Engineer: The target is the tail fiber assembly protein from Morganellaceae.

Target sequence: MKYFKNNLHEVFAYESDGSQDAFIEDNLIEITEKEALKITNPQLSKTQLIGIADSQKAHFLIEASDKMAPYQDAVDLGIATDKELAQLNAWKQYRVDLNRIDIATAPDIAWPEKPE

Starting binder sequence: SKEKLKEAIIEVAKEVVRSDPNISPELAEIIIDFIEENVDDFILLLDFDPEPTKKFVEGLREKLRKHHRVMSEQGALNLLLRIAVQVNKQQ

This is the structural model for those sequences.
């Protein structure tokens, strides 16, 4: 790809082989790929990134609790099958792993895989 | 209802995208059109599942490329997650 910008710092991209050159407006300024990526990568603050991660973590914790509830009921009643107990333990492990996630490391977070 | 959820996704997408100072009006409409066209797939992003999210990001970037526009993978992901988070707060 070859990259261009306008006077409003909007970035445009065209095939390098010349097949799209007729679409390139005369007022565009050619820029490097490095400059194009710098302009087009929105700069979220660390606080914004942590906020997204916090919302994700909260959602995953609620989901895990909802998935566990019927399995926990079966265990509490003494009627859980081996499969139900295995599912409960998998969701419990997932929830433990979630609670250990430090959202201050956003966006570099390795979310645990959901059971099932 | 599922139709109410789709309406919420589209309304939040318009609000977030159109208010972003780094997104021109023309670019905003391309992004919003993609989300509207693929709103059923966007519902999967509300659960923050990584594979549907990655697929949606790739689709958005392909749509933008067809319009000679560029957004980094991380930029597209962050924008879509901002929308998903806001939709979830309203639910």

All structures here, and all verdicts on whether a mutation helps, hurts or preserves binding, are computed rather than measured.

What happens with Phe48 to Trp, in a binder loop?

Analyst: It is predicted to weaken binding. Phe48 rests against the target's helical Gln56, His59 and Phe60, and Trp also reaches Ile52 and Ser55. However, the binder's Asp47 loses its hydrogen bond to His59, so the larger ring may disturb its neighbours.

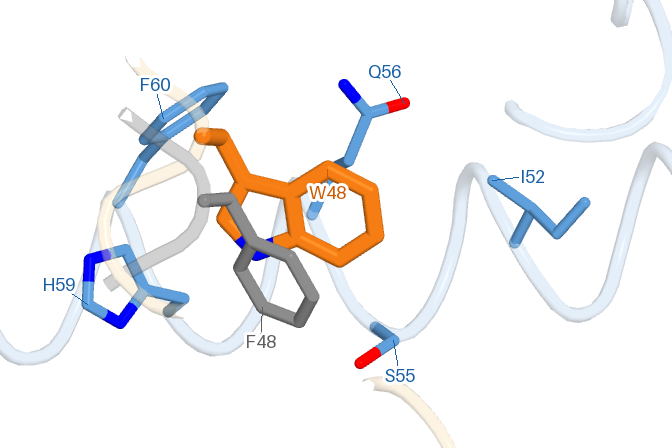
Phe48 to Trp by target Ile52, Ser55, Gln56, His59 and Phe60, with the old side chain gray, the new one orange and the target's residues blue. In every panel, a dashed line is a polar contact in that particular model; some don't hold up in repeat predictions, and the text doesn't count them.

Engineer: What about Ser72 to Leu, in another loop?

Analyst: That ranks lower. Serine hydrogen-bonds to the target's Asn41, while leucine only leans against Asn41 and Leu37. The added packing apparently doesn't repay the lost polar contact.

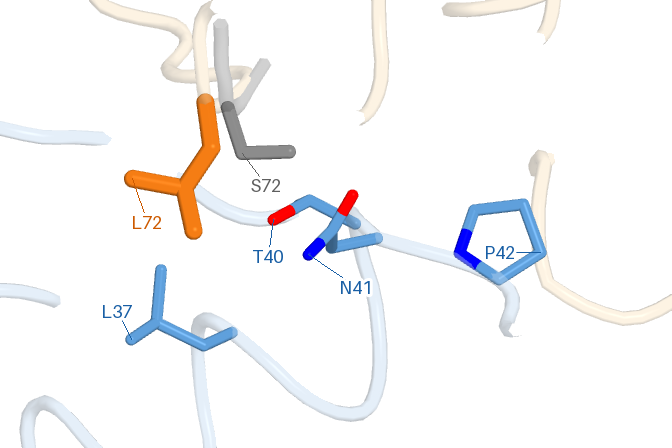
Ser72 to Leu near target Leu37, Thr40, Asn41 and Pro42.

Engineer: And Phe48 to Leu, His68 to Asn and Arg82 to Lys together?

Analyst: This mutant is predicted to bind far more weakly. Asn68 keeps histidine's contacts with target Ala13 and Tyr14 and adds a hydrogen bond to Gln20. But Leu48 misses the target's Phe60, and helical Lys82 lets go of its Leu44. Either loss could contribute.

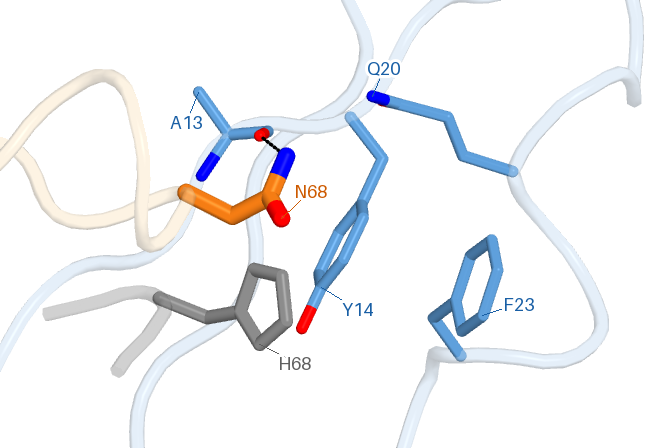
His68 to Asn near target Ala13, Tyr14, Gln20 and Phe23.

Engineer: How about Ser24 to Asn, Asp47 to Val and Met71 to Arg?

Analyst: It ranks far lower, and no reliable bound arrangement emerges. Ser24 originally hydrogen-bonds to target Glu10, Asp47 bonds to His59 and Lys114, and Met71 grazes Thr40. With the new contacts unknown, no single mutation can be blamed.

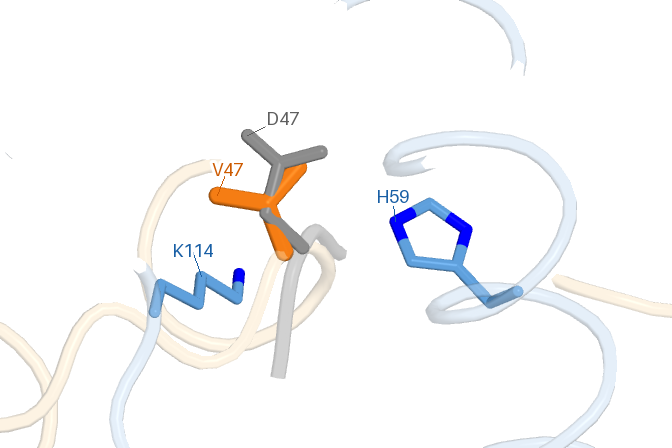
Asp47 to Val near target His59 and Lys114, with the mutant laid onto the earlier design's pose.

Engineer: What does Phe48 to Tyr do?

Analyst: It is predicted to strengthen binding, and becomes the current lead. The ring keeps the target's Gln56, His59 and Phe60, while gaining packing and a hydrogen bond with Ser55. Tyrosine seems to suit this partly polar patch, though the hydrogen bond need not be the reason.

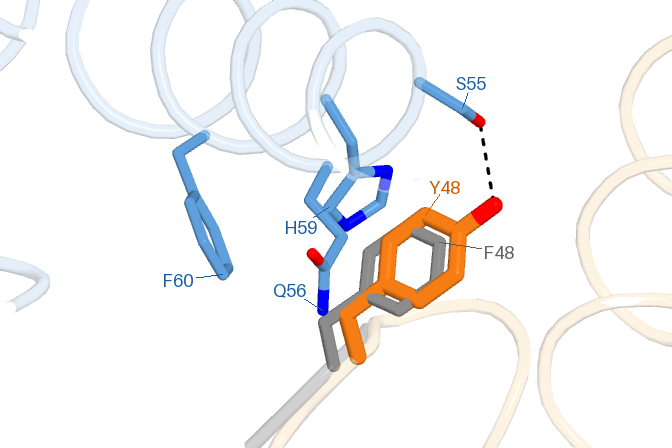
Phe48 to Tyr against target Ser55, Gln56, His59 and Phe60.

Engineer: From there, what about Tyr48 to Leu, Asn78 to Thr and Arg82 to Gln?

Analyst: The mutant is predicted to bind much worse. Leu48 gains a backbone hydrogen bond with target Gln56 but gives up Ser55. On the binder's fourth helix, Thr78 still meets target Leu44, whereas Gln82 shifts from Leu44 to Ile52. Their separate effects are unresolved.

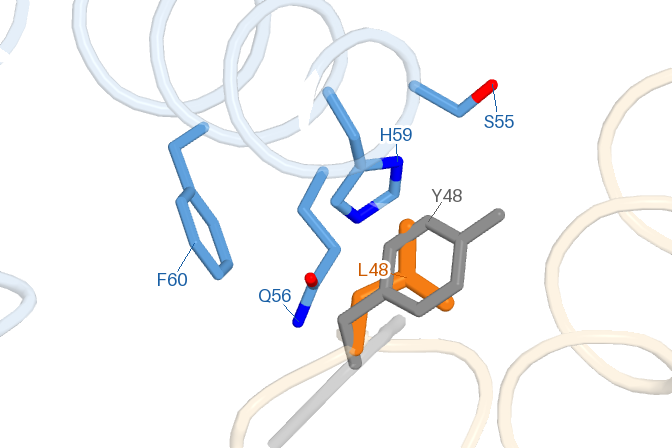
Tyr48 to Leu beside target Ser55, Gln56, His59 and Phe60.

Engineer: And Asp47 to Gly, in the binder's second helix?

Analyst: It ranks higher and takes over as the current lead, keeping Tyr48. Glycine loses the side-chain contacts with target His59 but retains the backbone hydrogen bond. Elsewhere, binder Ile23 meets target Pro42, and binder Ser24 and Leu27 gain contacts with Glu10. A small repositioning may be responsible.

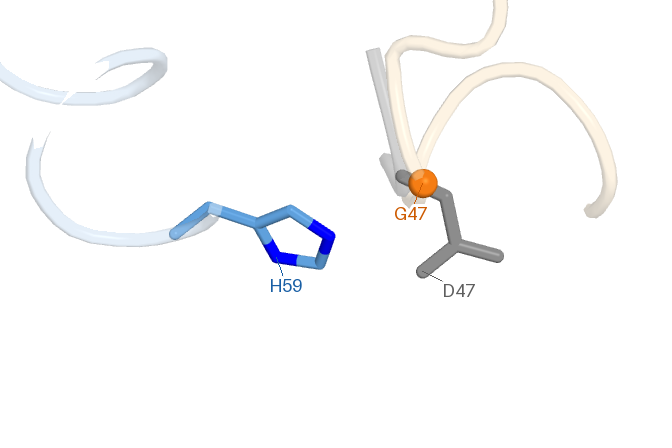
Asp47 to Gly beside target His59.

Engineer: How does Gln74 to Glu fare, on the fourth helix?

Analyst: It is predicted to bind more weakly. Glutamine only skims the target's Thr40 and Pro107, while glutamate hydrogen-bonds to Asn41. But the contacts just gained by binder Ile23, Ser24 and Leu27 disappear, possibly outweighing that bond.

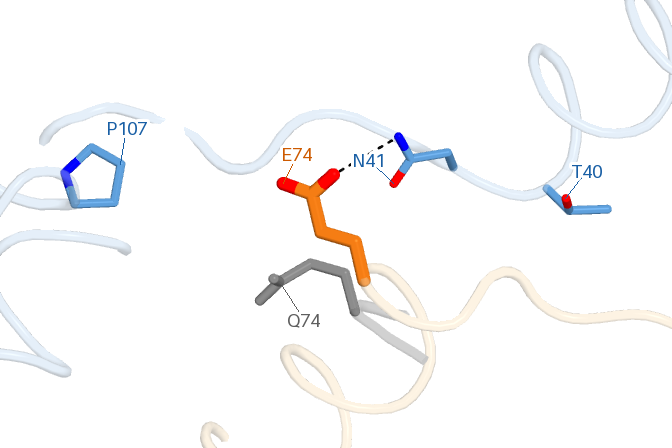
Gln74 to Glu near target Thr40, Asn41 and Pro107.

Engineer: What about Ile23 to Leu, in a loop?

Analyst: That is predicted to weaken binding. Isoleucine sits against target Pro42, but leucine finds no stable partner, and binder Leu27 leaves Glu10. The two are equally greasy, so shape probably matters.

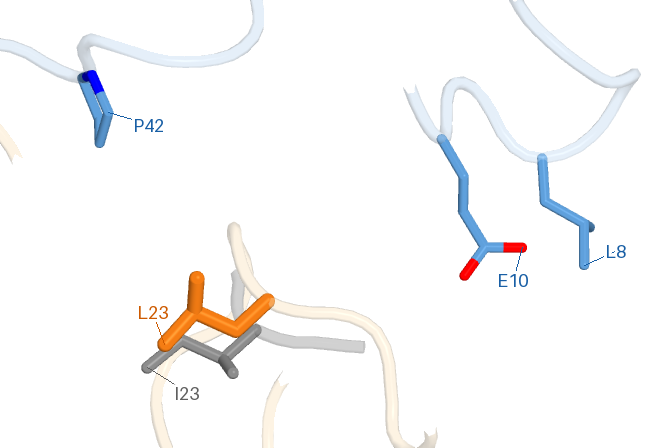
Ile23 to Leu near target Leu8, Glu10 and Pro42.

Engineer: And Leu81 to Trp, on the fourth helix?

Analyst: It ranks much lower. Both side chains contact target Ile52, but with tryptophan, binder Ile23, Met71 and Leu79 all lose the target's Pro42. The bulky ring may push the binder out of position.

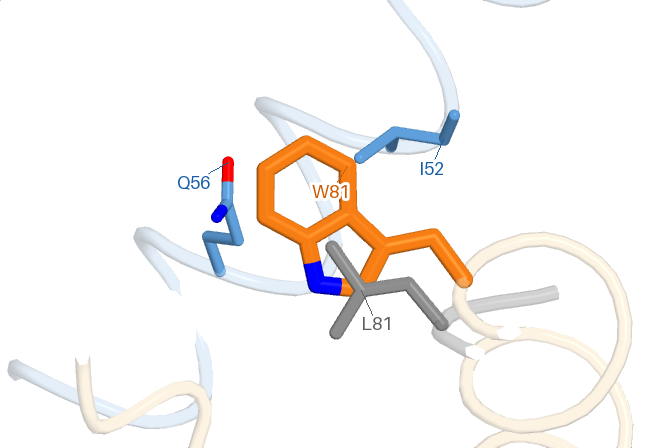
Leu81 to Trp beside target Ile52 and Gln56.

Engineer: Suppose we combine Tyr48 to Arg, Leu81 to Ile and Arg82 to Tyr?

Analyst: Predicted binding is about unchanged, so the current lead stays. Arg48 hydrogen-bonds to target Ser55 and Gln56 but abandons His59 and Phe60, and binder Asp49 loses its salt bridge to Lys114. Ile81 keeps target Ile52, while Tyr82 extends from Leu44 to Gln48 and Ile52. Gains and losses may cancel.

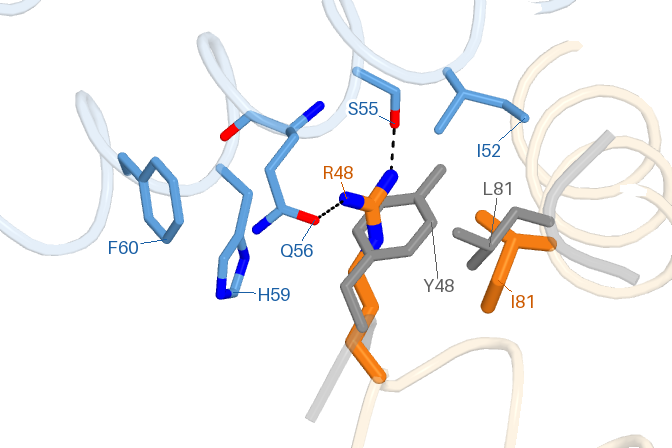
Tyr48 to Arg and Leu81 to Ile near target Ile52, Ser55, Gln56, His59 and Phe60.

Engineer: What about Met71 to Leu, Arg82 to Leu and Val85 to Ala?

Analyst: This mutant is predicted to bind more tightly, and all three mutations enter the current lead. Leu82 adds target Gln48 and Ile52 to Leu44, plausibly suiting that largely nonpolar surface. Loop residue Leu71 keeps target Pro42 but releases Asn41, whose backbone now bonds with binder Ser72. Helical Ala85 only brushes target Ile52 and Ser55, where valine nestled. No mutation can be credited alone.

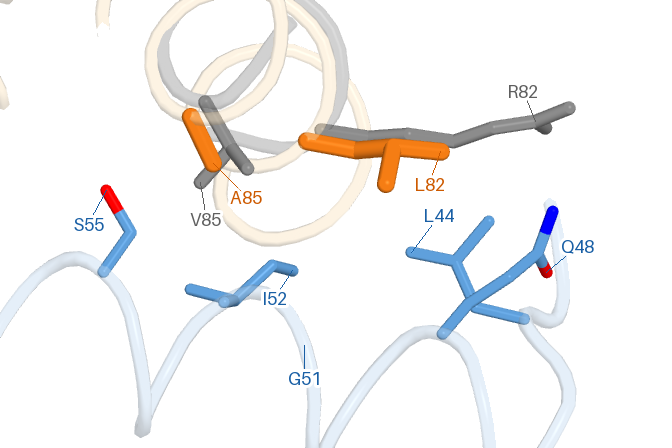
Arg82 to Leu and Val85 to Ala along target Leu44, Gln48, Gly51, Ile52 and Ser55.

Engineer: What happens with Arg69 to Glu, in a loop?

Analyst: It is predicted to weaken binding sharply. Arginine forms a salt bridge with Glu10 and lies against Phe12, both on a target strand. Glutamate loses both, and binder Ser24 also lets go of Glu10. That acidic site probably needs a positive partner.

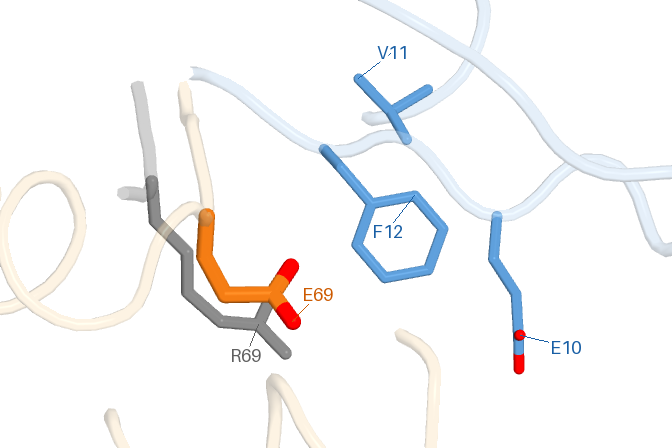
Arg69 to Glu by target Glu10, Val11 and Phe12.

Engineer: And Ser24 to Ile, Tyr48 to Leu and Arg69 to His?

Analyst: Together they rank far lower. Ile24 touches target Glu10 without serine's hydrogen bonds, His69 loses the salt bridge to it, and Leu48 drops target Ser55 and Phe60. Two regions suffer at once, so the blame can't be divided.

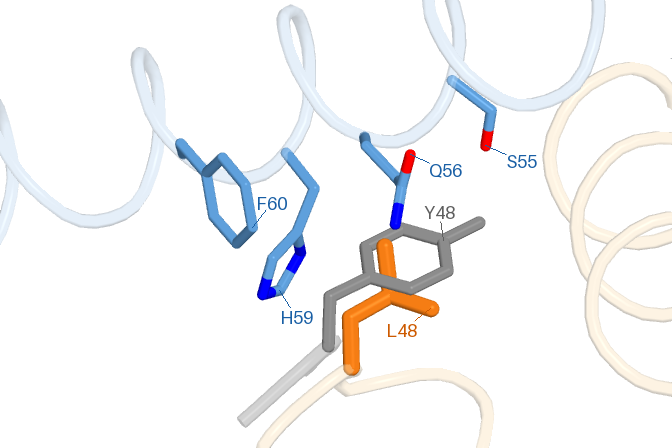
Tyr48 to Leu near target Ser55, Gln56, His59 and Phe60.

Engineer: How about Val70 to Tyr, in the loop with Arg69?

Analyst: It is predicted to bind much more weakly. Valine fits against target Tyr3 and Val11, with backbone hydrogen bonds to Val11 and Asn41. Tyrosine reaches further, to Ala36 and Thr40, but loses those bonds. Its bulk likely keeps the backbones apart.

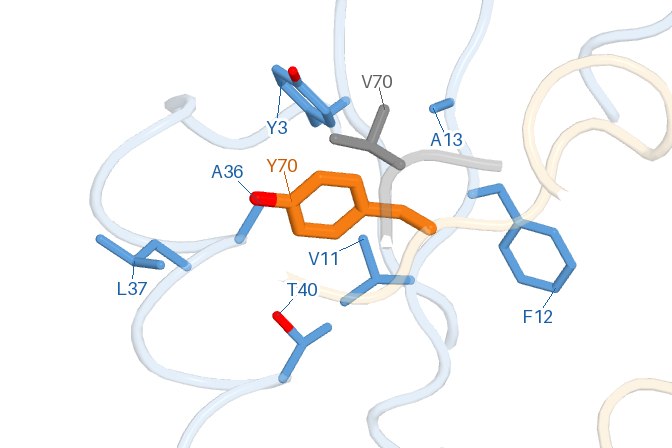
Val70 to Tyr among target Tyr3, Val11, Phe12, Ala13, Ala36 and Thr40.

Engineer: What if we take Tyr48 to Phe, its starting identity?

Analyst: It ranks about level with the current lead. The hydrogen bond to target Ser55 goes, but the ring still covers Ser55, Gln56, His59 and Phe60. In this background, the hydroxyl appears dispensable.

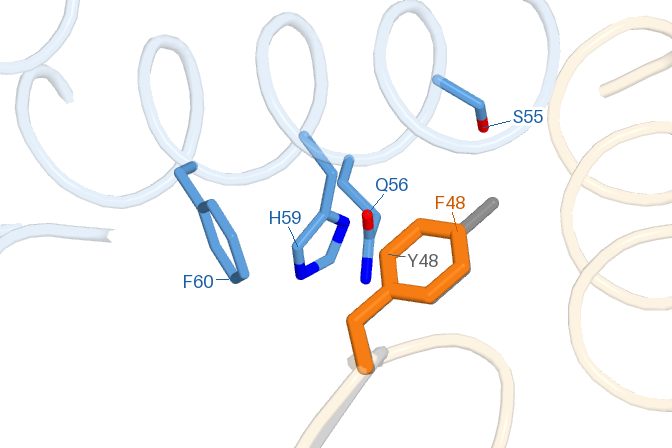
Tyr48 to Phe against target Ser55, Gln56, His59 and Phe60.

Engineer: And Pro21 to Gln, in a loop?

Analyst: Predicted binding is essentially the same. Either residue scarcely reaches the target's Leu8, so there seems little to gain or lose.

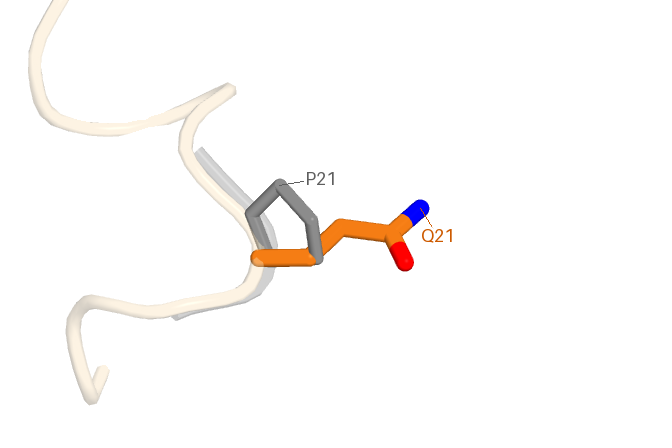
Pro21 to Gln, with no target residue close enough to be drawn.

Engineer: What about Gly47 to Asp?

Analyst: It is predicted to bind about as well, so glycine stays. Aspartate keeps the backbone hydrogen bond to target His59 and adds packing there, while contacts around binder Ile23 rearrange. The contacts don't explain why glycine's earlier advantage has faded.

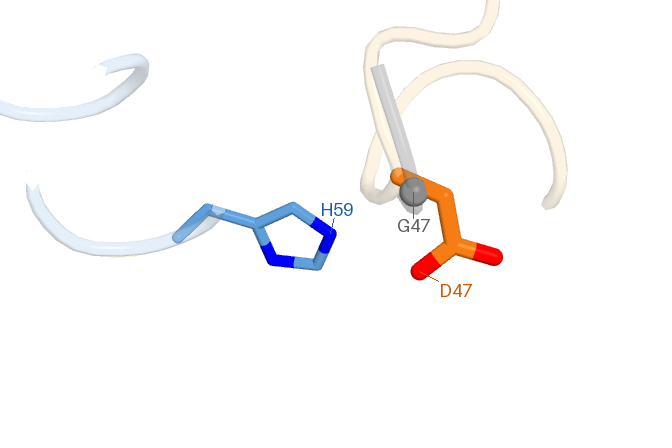
Gly47 to Asp next to target His59.

Engineer: And Ile23 to Thr, Gly47 to Asn and Ala85 to Leu?

Analyst: That combination is predicted to bind worse. Asn47 and Leu85 add packing, against target His59 and against Gly51 and Ile52 respectively. But Thr23 hardly reaches target Pro42, and binder Val70 and Ser72 lose their hydrogen bonds to Asn41. Those losses may dominate, though no mutation is isolated.

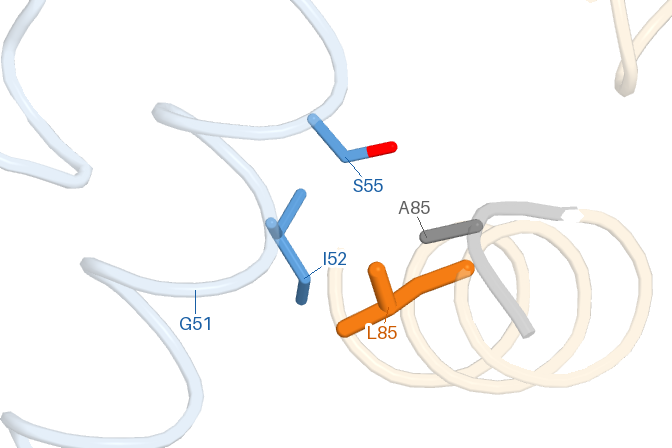
Ala85 to Leu near target Gly51, Ile52 and Ser55.

Engineer: Which design is best overall?

Analyst: The current lead, which carries Asp47 to Gly, Phe48 to Tyr, Met71 to Leu, Arg82 to Leu and Val85 to Ala. It is predicted to bind far better than the start, with a confidently modelled interface.

Its sequence is: SKEKLKEAIIEVAKEVVRSDPNISPELAEIIIDFIEENVDDFILLLGYDPEPTKKFVEGLREKLRKHHRVLSEQGALNLLLLIAAQVNKQQ

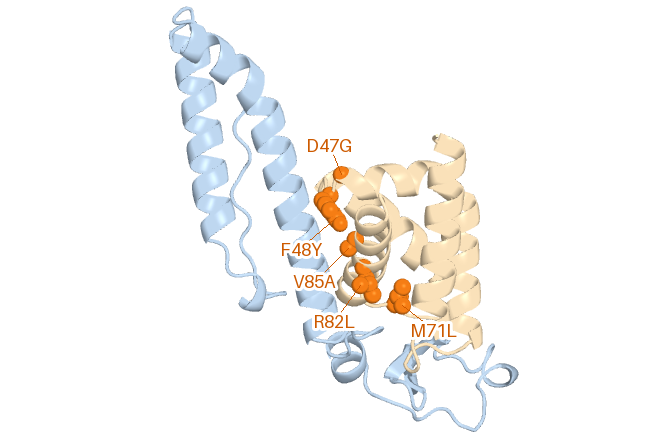
The whole final complex, with the target pale blue, the binder pale orange and side chains that differ from the start as orange spheres.

Engineer: So what does this target want from a binder?

Analyst: Along the target's strand, the predictions favor Arg69 and Ser24 meeting Glu10, with His68 and a compact Val70 pairing their backbones with Ala13 and Val11. At the target's loop, they favor Ser72 hydrogen-bonding to Asn41, and nonpolar Ile23, Leu71 and Leu79 around Pro42.

Against the target's helix, they favor Tyr or Phe at binder position 48, covering Ser55 through Phe60, and moderately sized hydrophobic residues at 81 and 82 around Ile52 and nearby Leu44. The support for Leu71, Leu82 and Ala85 is joint. Binder position 47 accepts Gly or Asp, and 21 accepts Pro or Gln.

The predictions disfavor a negative charge at binder position 69 or 74, leucine at 23 or 72, and oversized rings, namely Trp at 48 or 81 and Tyr at 70. Leucine at 48 is suspect too, though it appears only in combinations.